How can a small protein grip a surface that offers exposed aromatic rings in one place and small, polar or charged side chains in another? That is the problem posed by the strands and neighboring helix of the HMA domain of rat copper-transporting ATPase 1. Every structure and outcome here is computed, with nothing measured at the bench.

Target sequence: GILELVVRGMTCASCVHKIESTLTKHKGIFYCSVALATNKAHIKYDPEIIGPRDIIHTIGNLGFEAS

Starting minibinder, 78 residues: SKYINIAIPLNNAFIDWKYKYIERKIQERIKEEAKKKGGYLSDRERERIEEEVSKEKLAQLEPIMERFHDIMMFLMDQ

In silico complex, binder last:
Amino acid sequence: GILELVVRGMTCASCVHKIESTLTKHKGIFYCSVALATNKAHIKYDPEIIGPRDIIHTIGNLGFEAS
Amino acid sequence: SKYINIAIPLNNAFIDWKYKYIERKIQERIKEEAKKKGGYLSDRERERIEEEVSKEKLAQLEPIMERFHDIMMFLMDQ
């Protein structure tokens, strides 16, 4: 599956890294790219293992808001 | 994909390299700006530099990130 999220609360490369590094450790996440300039995250995932709700929840646990 | 055990660590290595590269560029810019101002930068000035350099370097790395994405898609399609 492919998911595009708007992520709020990001200010620098460490925010981007925190999201990218955390998501890529999840089973079922193949690829994650976070664009700081546009506040967007692009995620490729295996819908048999993880879903959009789980991905949004994970980002929320890091202190950012995804929708 | 029969290459998933390669793709996951490759993606992790790329993400780690990208962060370390940008952090190095931030520290270089902080030192350069501090030198111009007699050795002192406020926390607000450091934060501004971090945000500026992060945006600049992520934009500059976009072609590399696009090529890396192509490589990842190829590996996952095998």

Two binder helices face the site. At the start, the first meets the target's helix between A13 and T24, along with strand residue F30. The second reaches from the target's T11 and C12 loop to F30, Y31 and K44. Each mutant is compared with the running best, initially this starting design.

## Position 40

The binder's Y40 lies in a loop with no lasting target contact. What effect does Y40S have on binding?

It leaves predicted binding about unchanged. Serine makes no lasting contact either, which probably explains the tie. The swap is not kept.

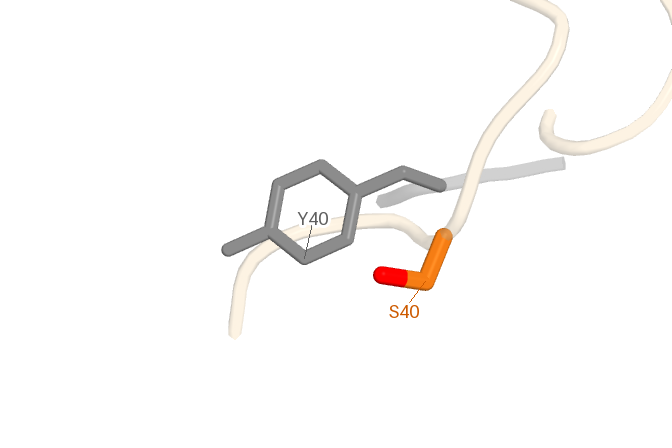
Y40S, with the old binder laid onto the new pose, shows the old side chain in gray and the new in orange; target residues, blue in close-ups, are too distant to appear. Dashes in these pictures mark polar contacts in a single prediction; the description keeps to bonds found in a majority of the models.

## Position 18

K18, in the binder's first helix, forms a salt bridge with target E20. Is K18Y likely to reinforce the interaction?

No, it is predicted to undermine it. The mutant cannot be placed reliably on the target, plausibly because neutral tyrosine cannot replace the charge pairing.

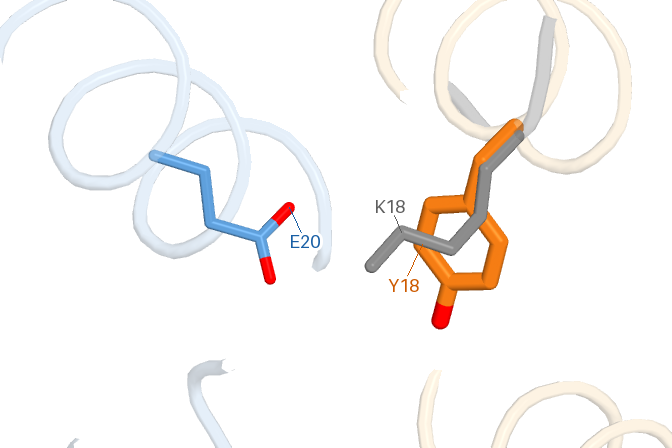
K18Y, laid onto the earlier design's pose, beside target E20.

## Position 51, tyrosine

E51, in the binder's second helix, rests against target T11. What does E51Y do to binding?

It weakens predicted binding. The mutant's placement is uncertain, though a bulky ring may fit poorly beside this target loop.

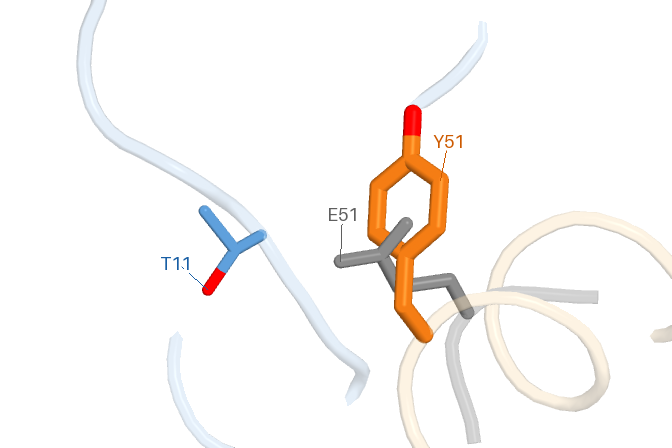
E51Y beside target T11.

## Position 51, aspartate

E51D shortens the same glutamate next to target T11. Is this mutant expected to bind less well than the running best?

Yes, weaker binding is predicted, again without a dependable pose. Aspartate keeps the charge, so the two mutants together suggest that glutamate's length and flexibility matter.

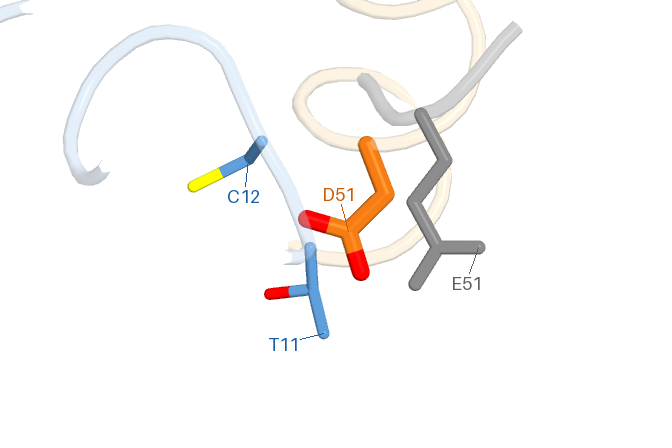
E51D near target T11 and C12.

## Position 12

N12, in the binder's first helix, hydrogen-bonds to target T24. Is the N12K mutant a stronger binder than the running best?

Yes, it is predicted to be far stronger, and it becomes the running best. Lysine itself holds no steady contact, but binder I8 now meets target F30, and binder N11 hydrogen-bonds to the backbone of target C32. Giving up the old bond may let the helix settle better against the strands.

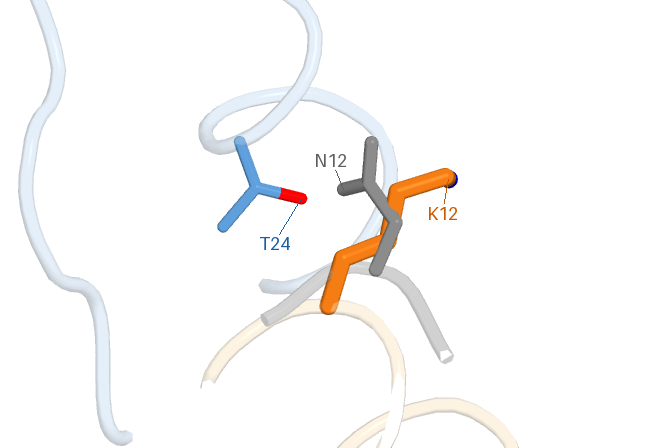
N12K beside target T24.

## Position 55

K55, in the binder's second helix, only grazes target T11 and L36. How does K55Y affect binding?

It greatly impairs predicted binding. No trustworthy pose emerges, and lysine's faint contacts do not explain so large a loss.

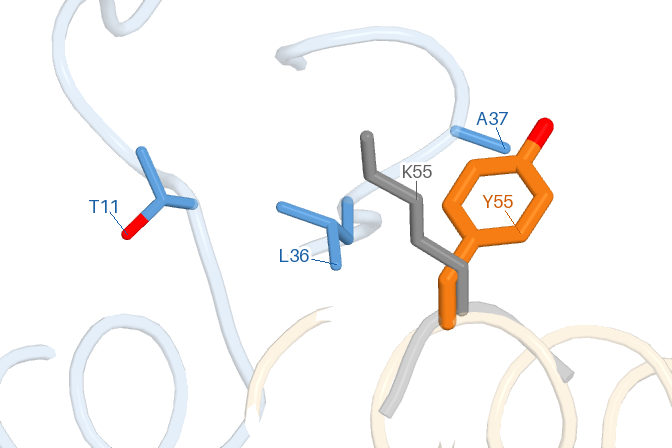
K55Y, laid onto the earlier design's pose, with target T11, L36 and A37.

## Position 69, asparagine

H69, in the binder's second helix, lies against target Y31 and hydrogen-bonds to it. Is H69N likely to reinforce the interaction?

No, it is predicted to undermine it severely. Asparagine still touches Y31 but loses the hydrogen bond. Binder K55 gains contact with target L36, while binder I8, N11 and M76 lose their respective links to target F30, C32 and Y31. Histidine may therefore steady the whole patch over the strands.

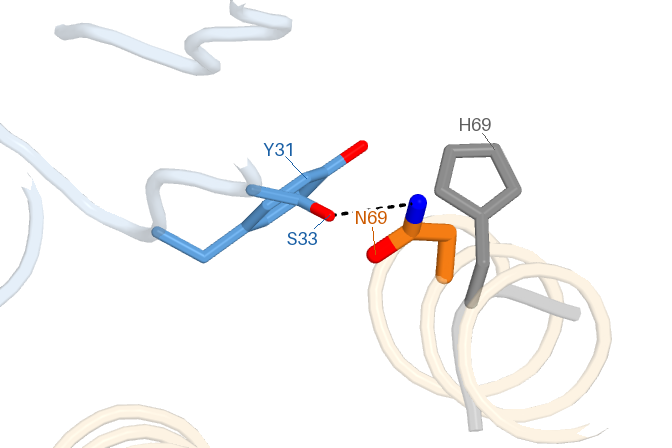
H69N with target Y31 and S33.

## Position 54

S54, in the binder's second helix, nestles against target C12 and A13 and hydrogen-bonds to the A13 backbone. What does S54V do to binding?

It sharply weakens computed binding and leaves the pose unresolved. Valine is branched and has no hydroxyl, so it probably crowds this spot as well as losing the side-chain bond.

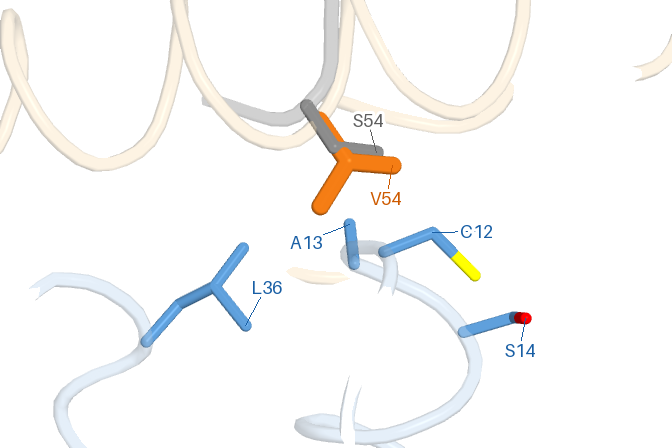
S54V, laid onto the earlier design's pose, with target C12, A13, S14 and L36.

## Position 68

F68, in the binder's second helix, leans on target Y31. Would one anticipate F68V binding less well than the running best?

Yes, much weaker binding is predicted. Valine keeps no steady target contact, presumably being too short to reach the tyrosine ring.

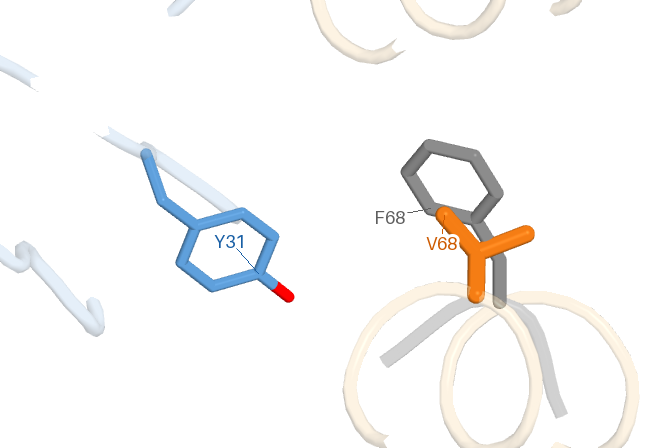
F68V beside target Y31.

## Position 4

I4, in the binder's first helix, sits against target F30. Does the I4L mutant bind more strongly than the running best?

Yes, its modelled binding is stronger, and I4L joins N12K in the running best. Leucine touches the same ring, so the contacts leave the gain unexplained. Its different branching or greater preference for helices may help.

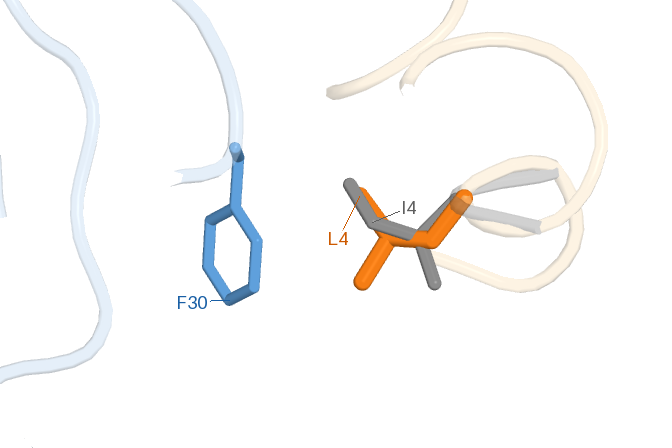
I4L beside target F30.

## Position 55, with L4 present

Binder K55 still only brushes target T11 and L36. What effect does K55Y have in this background?

It again greatly impairs predicted binding. Tyrosine settles on target L36, binder Y19 hydrogen-bonds to target E20, and binder E51 engages target C12 and the A13 backbone. However, binder N11 loses its bond to target C32, and binder Y19 and I22 leave target A13. The ring seems to disturb contacts worth more than those it brings.

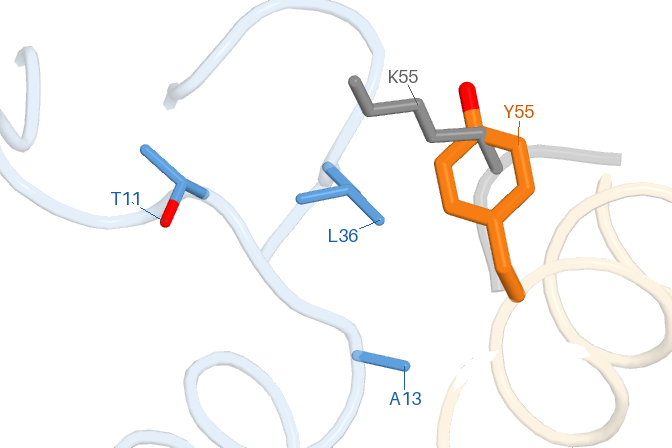
K55Y with target T11, A13 and L36.

## Position 69, phenylalanine

Binder H69 now touches target H42 as well as Y31, to which it still hydrogen-bonds. Is H69F likely to reinforce the interaction?

No, it is expected to undermine it badly. Phenylalanine keeps only the packing against Y31, and the binder shifts. Its Y19 and I22 leave target A13, and its E50 leaves target C12, while its Y19 and E51 gain the same contacts as in the previous mutant. Both swaps at position 69 lose the Y31 hydrogen bond, suggesting that packing alone is insufficient.

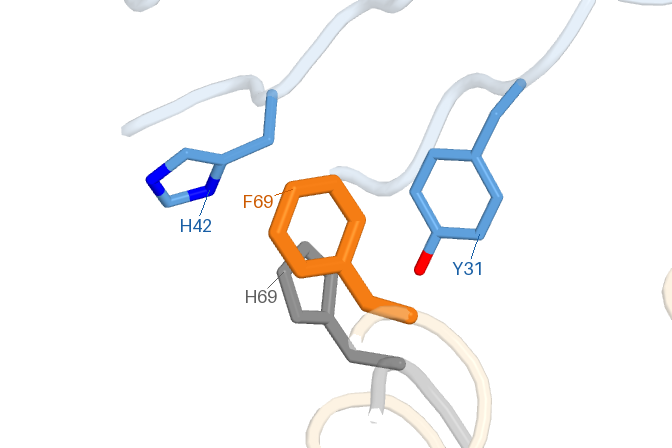
H69F with target Y31 and H42.

## Position 50

E50, in the binder's second helix, contacts target C12 and hydrogen-bonds to target S14. What does E50V do to binding?

It weakens predicted binding substantially. Valine keeps neither contact, although binder L58 now meets target A13. A long side chain that accepts hydrogen bonds probably suits this spot.

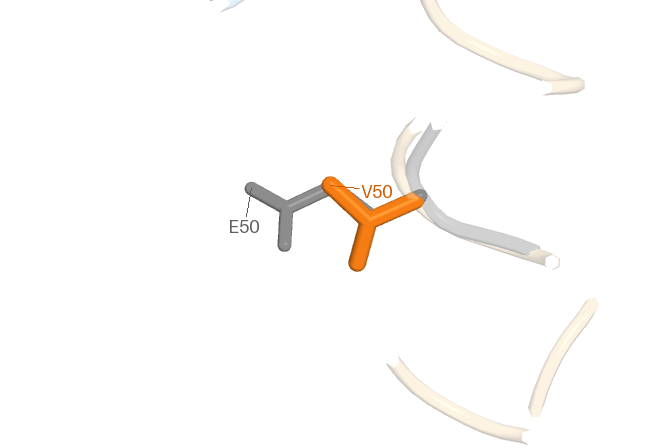
E50V, with the old binder laid onto the new pose and no target residue near enough to draw.

## Position 16

D16, in the binder's first helix, lightly touches target H17. Would one anticipate D16T binding less well than the running best?

No, comparable binding is expected. Threonine touches H17 just as lightly, so this contact probably contributes little. D16 stays.

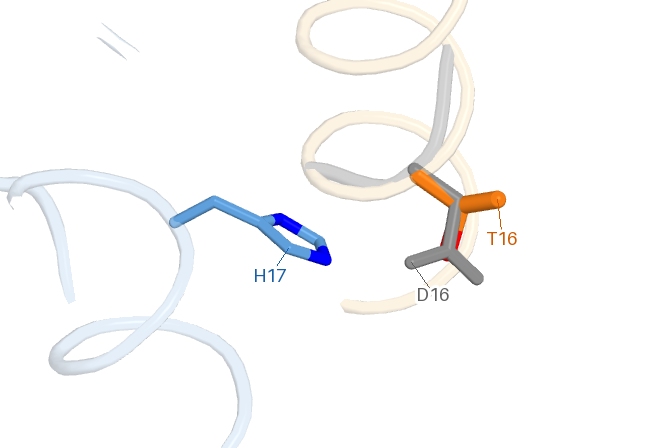
D16T beside target H17.

## Position 15

I15, in the binder's first helix, presses against target E20. Is the I15L mutant a stronger binder than the running best?

No, it is predicted to be far weaker. Leucine still meets E20, so the contacts offer no explanation, though isoleucine's exact shape may matter.

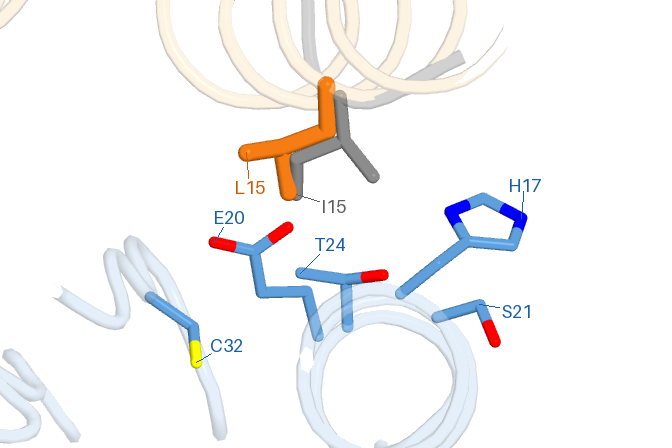
I15L with target H17, E20, S21, T24 and C32.

## Position 23

E23, in the binder's first helix, has no persistent target contact. How does E23M affect binding?

It enhances predicted binding and enters the running best. Methionine just grazes target S14, and binder Y19 now rests against that serine too. The benefit may be indirect, with methionine supporting Y19 one helical turn away.

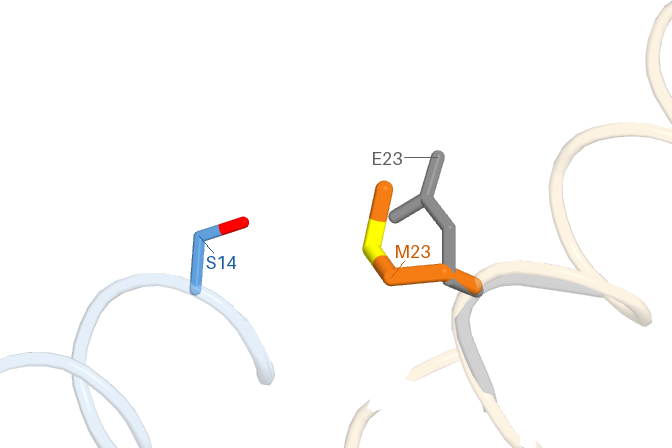
E23M beside target S14.

## Position 73

M73, in the binder's second helix, lies against target Y31. Is M73L likely to reinforce the interaction?

No, it is predicted to undermine it. Leucine loses steady contact with the target, probably because it lacks methionine's flexible reach.

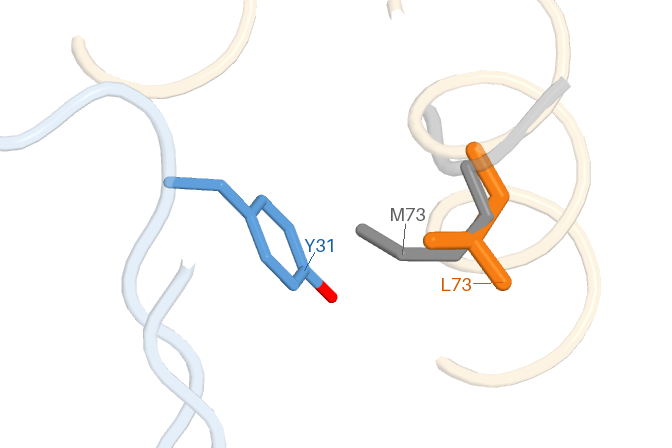
M73L beside target Y31.

## Which design ranks highest?

The overall best carries I4L, N12K and E23M. It is predicted to bind far better than the start, with a confidently modelled interface in which binder K12 now rests on target T24.

Final sequence: SKYLNIAIPLNKAFIDWKYKYIMRKIQERIKEEAKKKGGYLSDRERERIEEEVSKEKLAQLEPIMERFHDIMMFLMDQ

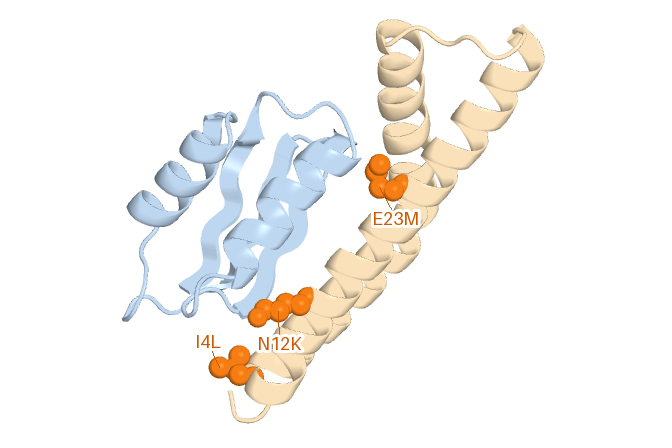
The whole final complex, with the target pale blue, the binder pale orange and the side chains changed by I4L, N12K and E23M as orange spheres.

## What does this target want from a binder?

Over the strands, the predictions favor nonpolar cover secured by polar bonds. Binder L4, I8 and M76 cover target F30, while binder M72, M73 and M76 surround target Y31. Binder H69 supplies both a ring and a hydrogen bond to that tyrosine, and position 68 prefers phenylalanine to valine. Binder N11 bonds to the target's C32 backbone, apparently helped by lysine at position 12, and binder D77 pairs with target K44.

Along the target's helix, they favor the binder's positive K18 and branched I15 against target E20, and its Y19 and I22 over target A13, with methionine nearby at binder position 23. Around target residues T11 to S14, they favor full-length glutamates at binder positions 50 and 51 and a small, hydrogen-bonding serine at 54.

The predictions argue against tyrosine at binder positions 18, 51 and 55, valine in place of the hydrogen-bonding residues at 50 and 54, and swaps that give up contact or bonding with target Y31. They also caution against treating similar side chains as interchangeable: replacing isoleucine with leucine improves predicted binding at position 4 and greatly weakens it at position 15.